# A nanobody interface with a PemK/MazF family toxin

The starting design is a 117-residue nanobody that lays its CDR1 loop along a strand of the target, a bacterial type II toxin-antitoxin system PemK/MazF family toxin. CDR2, CDR3 and the framework add contacts around it. All structures and binding effects here are computed, not measured.

Target: MKTVNRGEVWMVDTPAGDKPFVVVSNQQRNRSLDTVLCARITTSPKRPSLPSVVPIEDRSGAVVGRVLCDDVLQLDKGQLLRRTAAFAPREMSRICDGLNAALACT

Starting nanobody: EVQLVESGGGLVQPGGSLRLSCAASGGGISYDIVGWFRQAPGKEREFVAAINRSDGSTAYADSVKGRFTISADNSKNTAYLQMNSLKPEDTAVYYCAKQLLDDYWDWGQGTLVTVSS

This is the structural model for those sequences.
């Protein structure tokens, strides 16, 4: 089985072309199953203002993309084409806050 | 975002060698695909080489295959371009680049390489 870790960004072959997704599922699930849970990343200049939409900022504070925490998908590991980026733990905490906002688990 | 800083450019004789470095710094996201482009005077910017630091896979332009080698030192967050058997036609500004989330490339400021006899 392909090794896929939480916080990794993988390109996925979708009908709209290769699109980036971040792995948000916990590591025990990631190791044990053929699937992972991912949130879609968009680079569209749309104006989302929801707590579940987490901006990806560059060093200057400009938004270069958004993690759509209310758009979580189960993906087969075979759909993950290549790893292209990874989030630092601090950024994953922000994504976790976005997931909680979408799911109301707290 | 990750900032890319090129170094190692200079003047070299034909047949010589030069090593370019590209250090990445900062950012809450680490980009795995980095590479090099070059632009000669009066010409369009062209792809030279790329490496995916997550799995070590590489790609090269046909014009540099066998002469240039791209590598990475992940502990230093640095990519290298070893340029051997340099020719006058390799003269260009060399740009370090990273592949963004939408597969577009983003370039640094560039370092000049001059191959002159």
């Amino acid at each position: 089985m392909k090794t896929v870790n939480r916080g990794e960004v993988w390109m996925v072959d979708t009908p709209a072309g290769d699109k980036p997704f971040v792995v948000v599922s916990n590591q025990q699930r990631n190791r044990s199953l053929d699937t992972v849970l991912c949130a879609r990343i968009t680079t569209s200049p749309k104006r989302p203002s929801l707590p579940s939409v987490v901006p990806i900022e560059d060093r200057s504070g400009a938004v270069v993309g958004r993690v759509l925490c209310d758009d979580v998908l189960q993906l087969d590991k075979g759909q993950l084409l290549r790893r292209t980026a990874a989030f630092a733990p601090r950024e994953m905490s922000r994504i976790c806050d976005g997931l909680n906002a979408a799911l109301a688990c707290t | 975002e990750v900032q890319l800083v090129e170094s190692g450019g200079g003047l070299v004789q034909p047949g010589g060698s030069l090593r370019l470095s590209c250090a990445a710094s900062g950012g809450g996201i680490s980009y795995d695909i980095v590479g090099w482009f070059r632009q000669a005077p009066g010409k369009e910017r062209e792809f030279v080489a790329a490496i995916n630091r997550s799995d070590g896979s590489t790609a090269y332009a046909d014009s540099v295959k066998g002469r240039f080698t791209i590598s990475a030192d992940n502990s230093k967050n640095t990519a290298y371009l070893q340029m051997n058997s340099l020719k006058p036609e390799d003269t260009a500004v060399y740009y370090c680049a990273k592949q963004l989330l939408d597969d577009y490339w983003d370039w640094g400021q560039g370092t000049l390489v001059t191959v002159s006899s």

Numbering runs sequentially along each chain, without an antibody numbering scheme. Residues belong to the nanobody unless marked as the target's. Each step is compared with the working design, the best so far.

## CDR1 along the target strand

Step 1. Tyr31 grazes target Val64, Thr84 and Ala85. Asp32 forms a salt bridge with target Arg83 and hydrogen-bonds to the backbone of target Thr84 and Ala85. What does Y31D+D32R do?

Prediction: A large loss, with no reliable binding pose. Arg32 would face another positive charge, a plausible cause, though Asp31 may contribute.

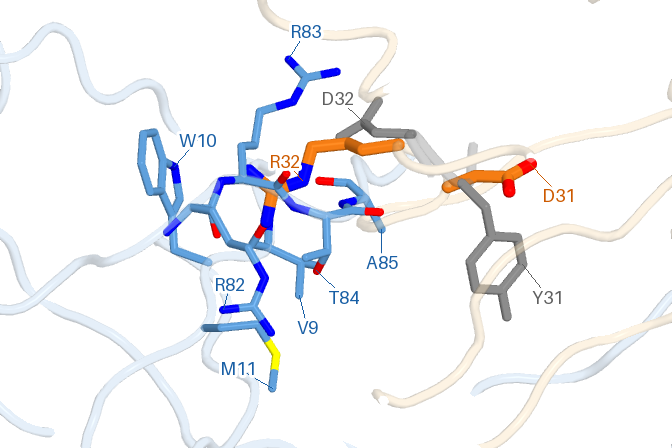
Y31D+D32R laid onto the earlier pose near target Arg83, Thr84 and Ala85, with old side chains gray, new ones orange and target residues blue. Only one of the repeated predictions is pictured each time, with dashes for its possible hydrogen bonds; the text follows the consensus of the predictions, so the two can differ.

Step 2. Asp32 also packs against target Thr84. How does D32W fare?

Prediction: The modelled interface deteriorates sharply, and its placement becomes uncertain. Tryptophan is bulky and uncharged, so it probably cannot reproduce the aspartate's polar contacts.

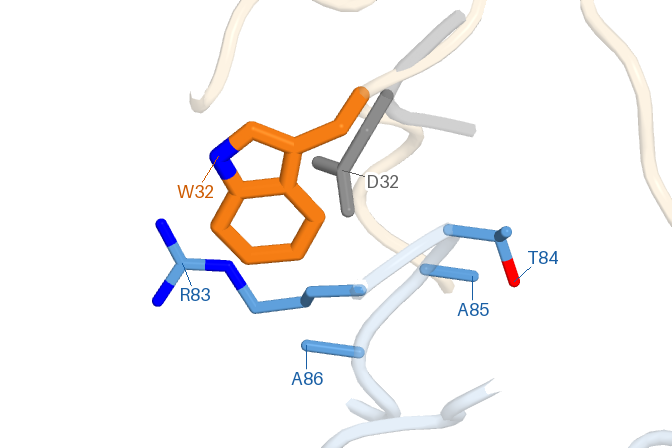
D32W beside target Arg83, Thr84, Ala85 and Ala86.

Step 3. Gly28 shares a backbone hydrogen bond with target Ala88, while Asp32 pairs with target Arg83. What follows from G28W+D32V?

Prediction: Another large loss, without a dependable pose. Large or small, every residue tried in place of Asp32 lacks its negative charge, which suggests a shared cause. The effect of Trp28 cannot be separated.

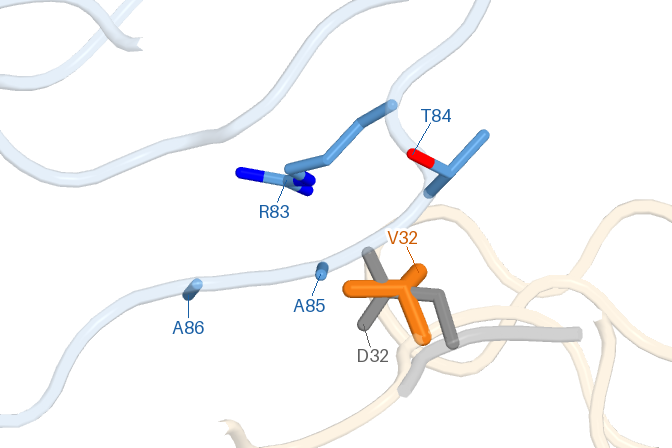
D32V beside target Arg83, Thr84, Ala85 and Ala86.

## CDR2 and the neighbouring loops

Step 4. Ser54 in CDR2 rests against target Arg83, and Asp102 in CDR3 against target Thr43. What about S54H+D102G?

Prediction: A gain, and this becomes the working design. His54 keeps the contact with target Arg83, while Gly102 only brushes target Pro20. Tyr31, Ile33 and Leu100 now pack on target Ala85, Thr84 and Val64, respectively, though Ile29 leaves target Ala85. A broader ring at 54 or a more flexible CDR3 could be responsible.

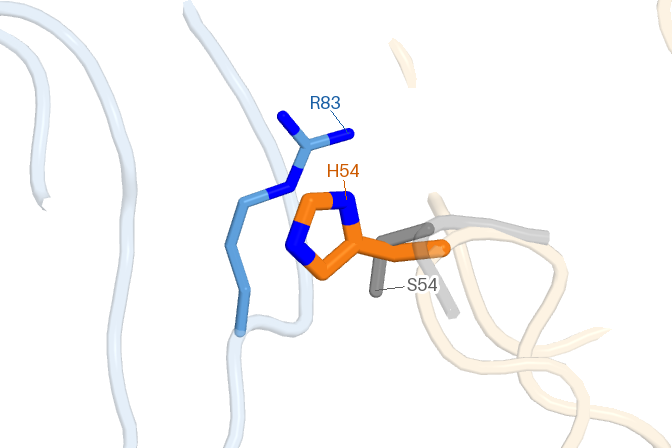
S54H beside target Arg83.

Step 5. In CDR1, Ser30 makes a backbone hydrogen bond with target Ala86, and Tyr31 lies against target Ala85. What happens with S30P+Y31L?

Prediction: The modelled interface deteriorates greatly, leaving no trustworthy pose. Proline lacks a backbone NH and restricts the chain, so it may disrupt the strand pairing. Leu31 also removes an aromatic surface.

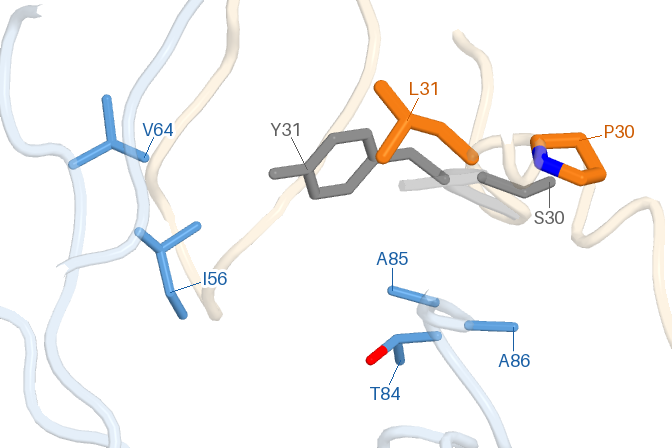
S30P+Y31L laid onto the earlier pose near target Val64, Ala85 and Ala86.

Step 6. Asn52 in CDR2 hydrogen-bonds to the backbone of target Arg83, while Asp106 in CDR3 has no steady target contact. What is the effect of N52S+D106G?

Prediction: The loss is large, and no convincing pose emerges. Serine may be too short to make that bond, though Gly106 could also unsettle CDR3.

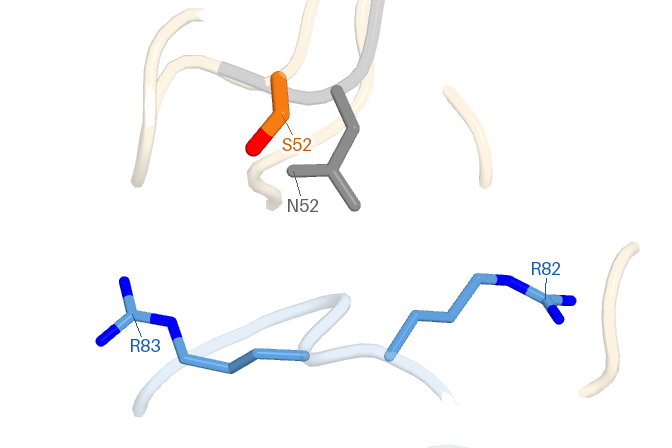
N52S near target Arg82 and Arg83.

Step 7. Ile33 in CDR1 packs against target Thr84, next to where Asn52 meets the backbone of target Arg83. How does I33S+N52E compare?

Prediction: A heavy loss, with the pose unresolved. Glutamate cannot donate a hydrogen bond as asparagine's amide can, and serine offers little nonpolar surface. Either may matter.

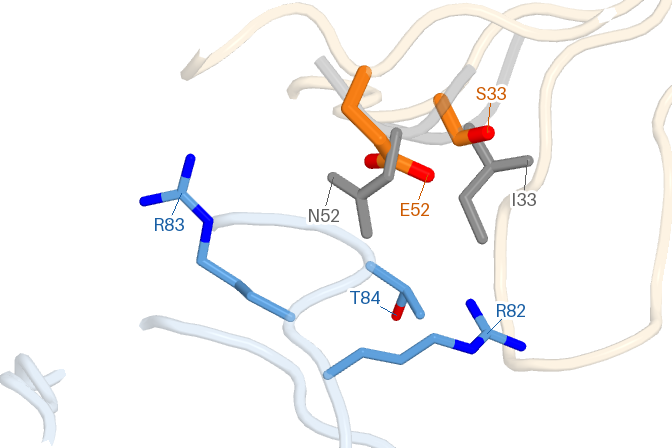
I33S+N52E near target Arg82, Arg83 and Thr84.

Step 8. Ser30 pairs with the backbone of target Ala86, and His54 leans on target Arg83. What comes of S30W+H54W?

Prediction: The modelled interface deteriorates severely and has no reliable arrangement. One or both large rings may crowd the target strand.

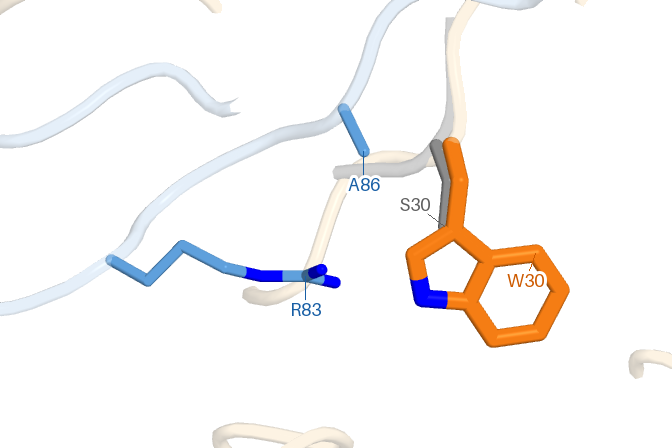
S30W near target Arg83 and Ala86.

Step 9. Ile33 touches target Thr84, and His54 touches target Arg83. Where does I33T+H54Y lead?

Prediction: Little change, so the working design stays. Tyr54 packs on target Trp10 as well as Arg83, but Thr33 has no steady contact. Leu100 and Leu101 also lose target Val64 and Ile41, respectively. Added and lost packing may cancel.

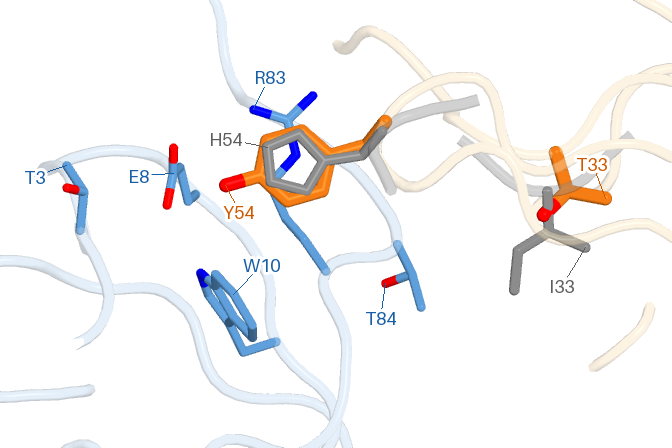
I33T+H54Y near target Trp10, Arg83 and Thr84.

## CDR1, CDR3 and the surrounding contacts

Step 10. Ser30 meets target Ala86 backbone to backbone. What does S30V do?

Prediction: A large gain, and Val30 enters the working design. The backbone bond persists, while Ile29, His54 and Leu101 gain packing on target Glu91, Trp10 and Val64, respectively. Gly28 loses its bond to target Ala88, and Leu101 leaves target Ile41. Compact, branched valine favors an extended backbone and may steady the pairing without proline's constraint or tryptophan's bulk.

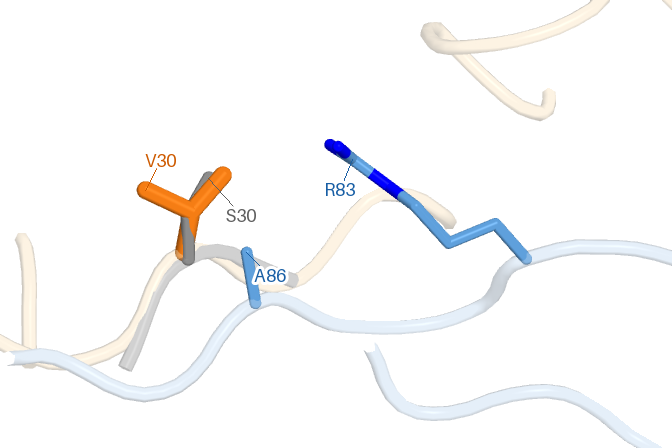
S30V near target Arg83 and Ala86.

Step 11. Tyr104 in CDR3 has no lasting target contact. How does Y104K fare?

Prediction: Essentially no change, and it is not kept. Lys104 likewise finds no steady partner, probably explaining the indifference. Leu101 regains target Ile41, but Tyr31 loses target Ala85, and framework Glu1 loses a backbone hydrogen bond to target Arg59.

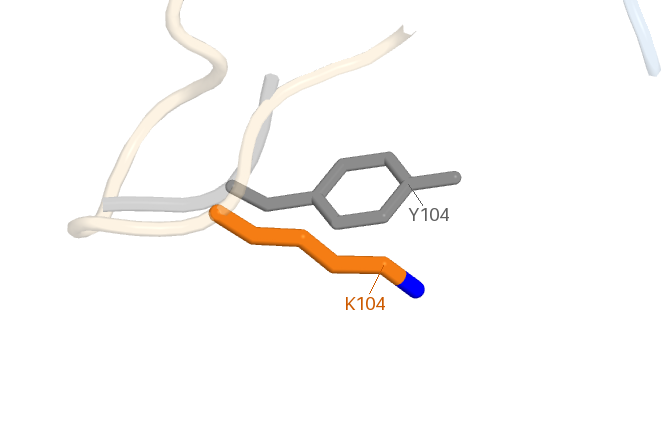
Y104K, with no target residue close enough to be drawn.

Step 12. Ile29 packs against target Phe87 and Glu91, while Leu100 only skims target Asp58 and Val64. What follows from I29L+L100K?

Prediction: A steep loss, with no dependable pose. Leucine's different branching may fit poorly at 29, or a charge at 100 may be costly beside nonpolar target Val64.

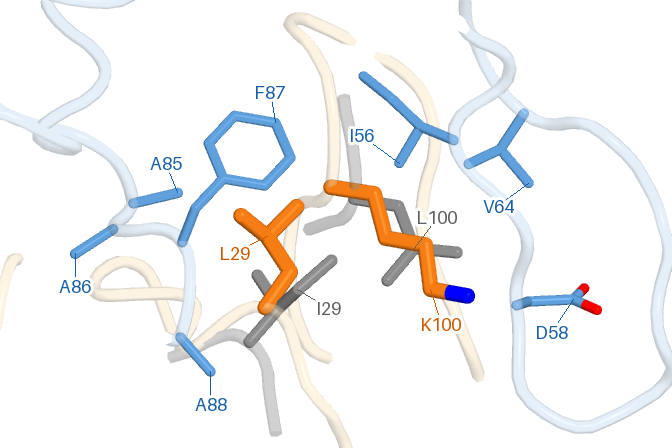
I29L+L100K near target Asp58, Val64 and Phe87.

Step 13. Tyr31 sits against target Ala85. What happens with Y31E?

Prediction: The modelled interface deteriorates markedly. Glu31 forms a salt bridge with target Arg59, and some contacts appear elsewhere, including Gly28's bond to target Ala88. However, Ile29 loses target Glu91, and Leu101 loses target Phe87. The new charge pair apparently cannot make up for the ring's packing on target Ala85.

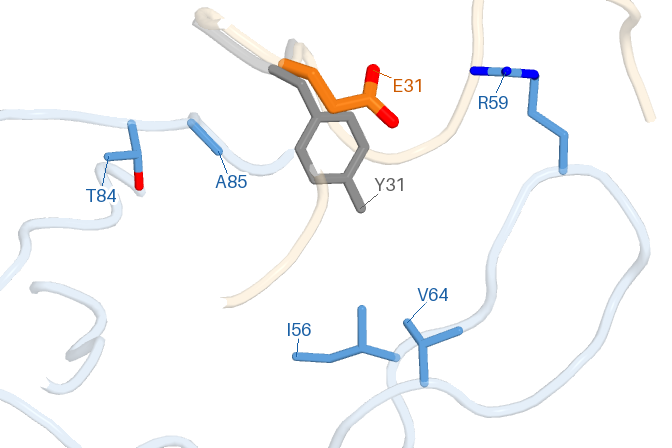
Y31E near target Arg59, Val64 and Ala85.

Step 14. Tyr31 contacts target Ala85, and Asn52 bonds to the backbone of target Arg83. What about Y31W+N52S?

Prediction: A large loss. Trp31 still packs on target Ala85, but Ser52 has no steady contact. Asp32 loses packing on target Arg83 and a hydrogen bond to the backbone of target Thr84, while His54 leaves target Trp10. Asn52 may help organize this polar cluster, consistent with steps 6 and 7.

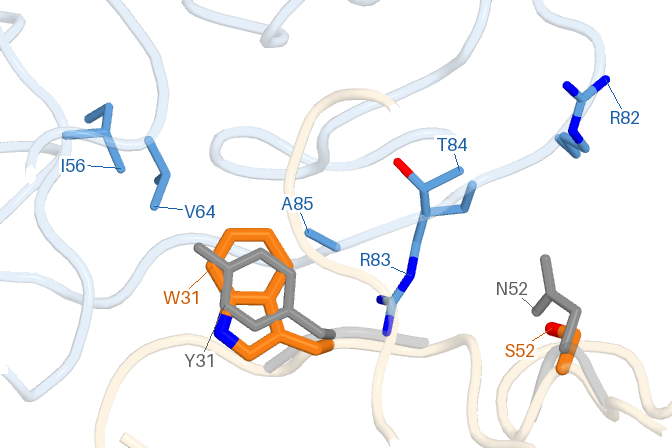
Y31W+N52S near target Arg83, Thr84 and Ala85.

Step 15. His54 packs on target Trp10 and Arg83, and Leu100 lightly touches target Asp58 and Val64. How does H54W+L100D compare?

Prediction: The loss is severe, and the pose uncertain. Asp100 may repel target Asp58, and tryptophan may be too wide where histidine and tyrosine fit. Neither replacement is tested alone.

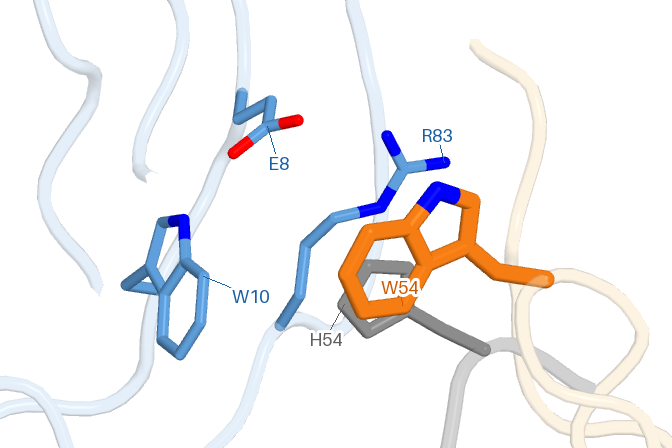
H54W near target Glu8, Trp10 and Arg83.

Step 16. Tyr31 rests on target Ala85, while Tyr104 has no steady partner. What does Y31W+Y104K do?

Prediction: The modelled interface improves, and both replacements are kept. Trp31 packs on target Ala85, Lys104 on target Val64 and Val30 on target Ala86. Asp106 gains a salt bridge with target Arg59, while Glu1 loses packing on that arginine and Leu101 leaves target Phe87. Since Y104K alone changes little, the larger ring at 31 probably helps, perhaps in concert with Lys104. This also points to N52S as the liability in step 14.

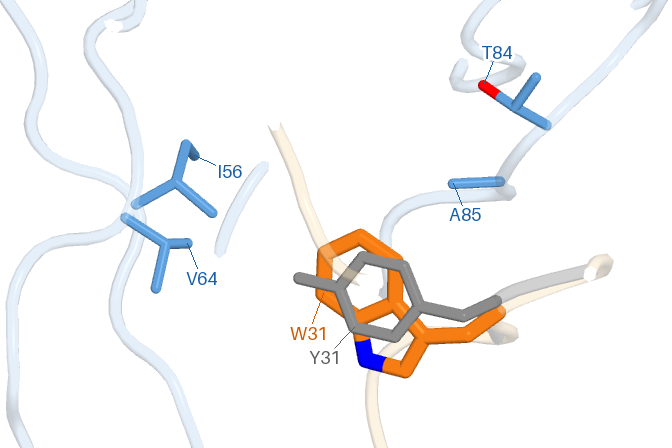
Y31W near target Ile56, Val64, Thr84 and Ala85.

## The whole interface

The best design overall carries S30V+Y31W+S54H+D102G+Y104K. It shows a large predicted gain over the start, with a confidently modelled interface.

Final nanobody: EVQLVESGGGLVQPGGSLRLSCAASGGGIVWDIVGWFRQAPGKEREFVAAINRHDGSTAYADSVKGRFTISADNSKNTAYLQMNSLKPEDTAVYYCAKQLLGDKWDWGQGTLVTVSS

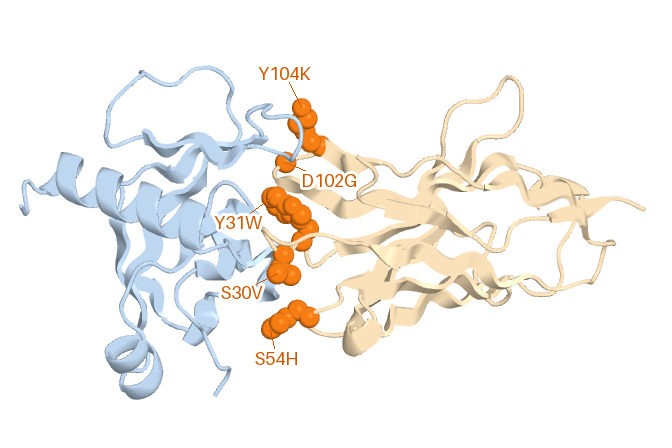
The final complex, with the target pale blue, the nanobody pale orange and side chains that differ from the start as orange spheres.

The predictions favor a binder that pairs CDR1 with the target strand from Arg83 to Ala86. They favor compact, branched valine at 30, a large aromatic at 31 against target Ala85, and aspartate at 32 for the charge of target Arg83 and the adjacent backbone. In CDR2, they favor the hydrogen-bonding amide of Asn52 and a moderate ring at 54 against target Trp10 and Arg83.

Nonpolar packing surrounds this core, with Ile29 on target Phe87, Ile33 on target Thr84, and Leu101 on target Ile41, Ile56 and Val64. Lys104 adds contact with target Val64, and Asp106 complements target Arg59.

The predictions argue most directly against replacing Asp32 or putting an acid at 31, even one that makes a salt bridge. On evidence from paired replacements only, they also discourage replacing Asn52, proline or tryptophan at 30, tryptophan at 54, and either charge at 100.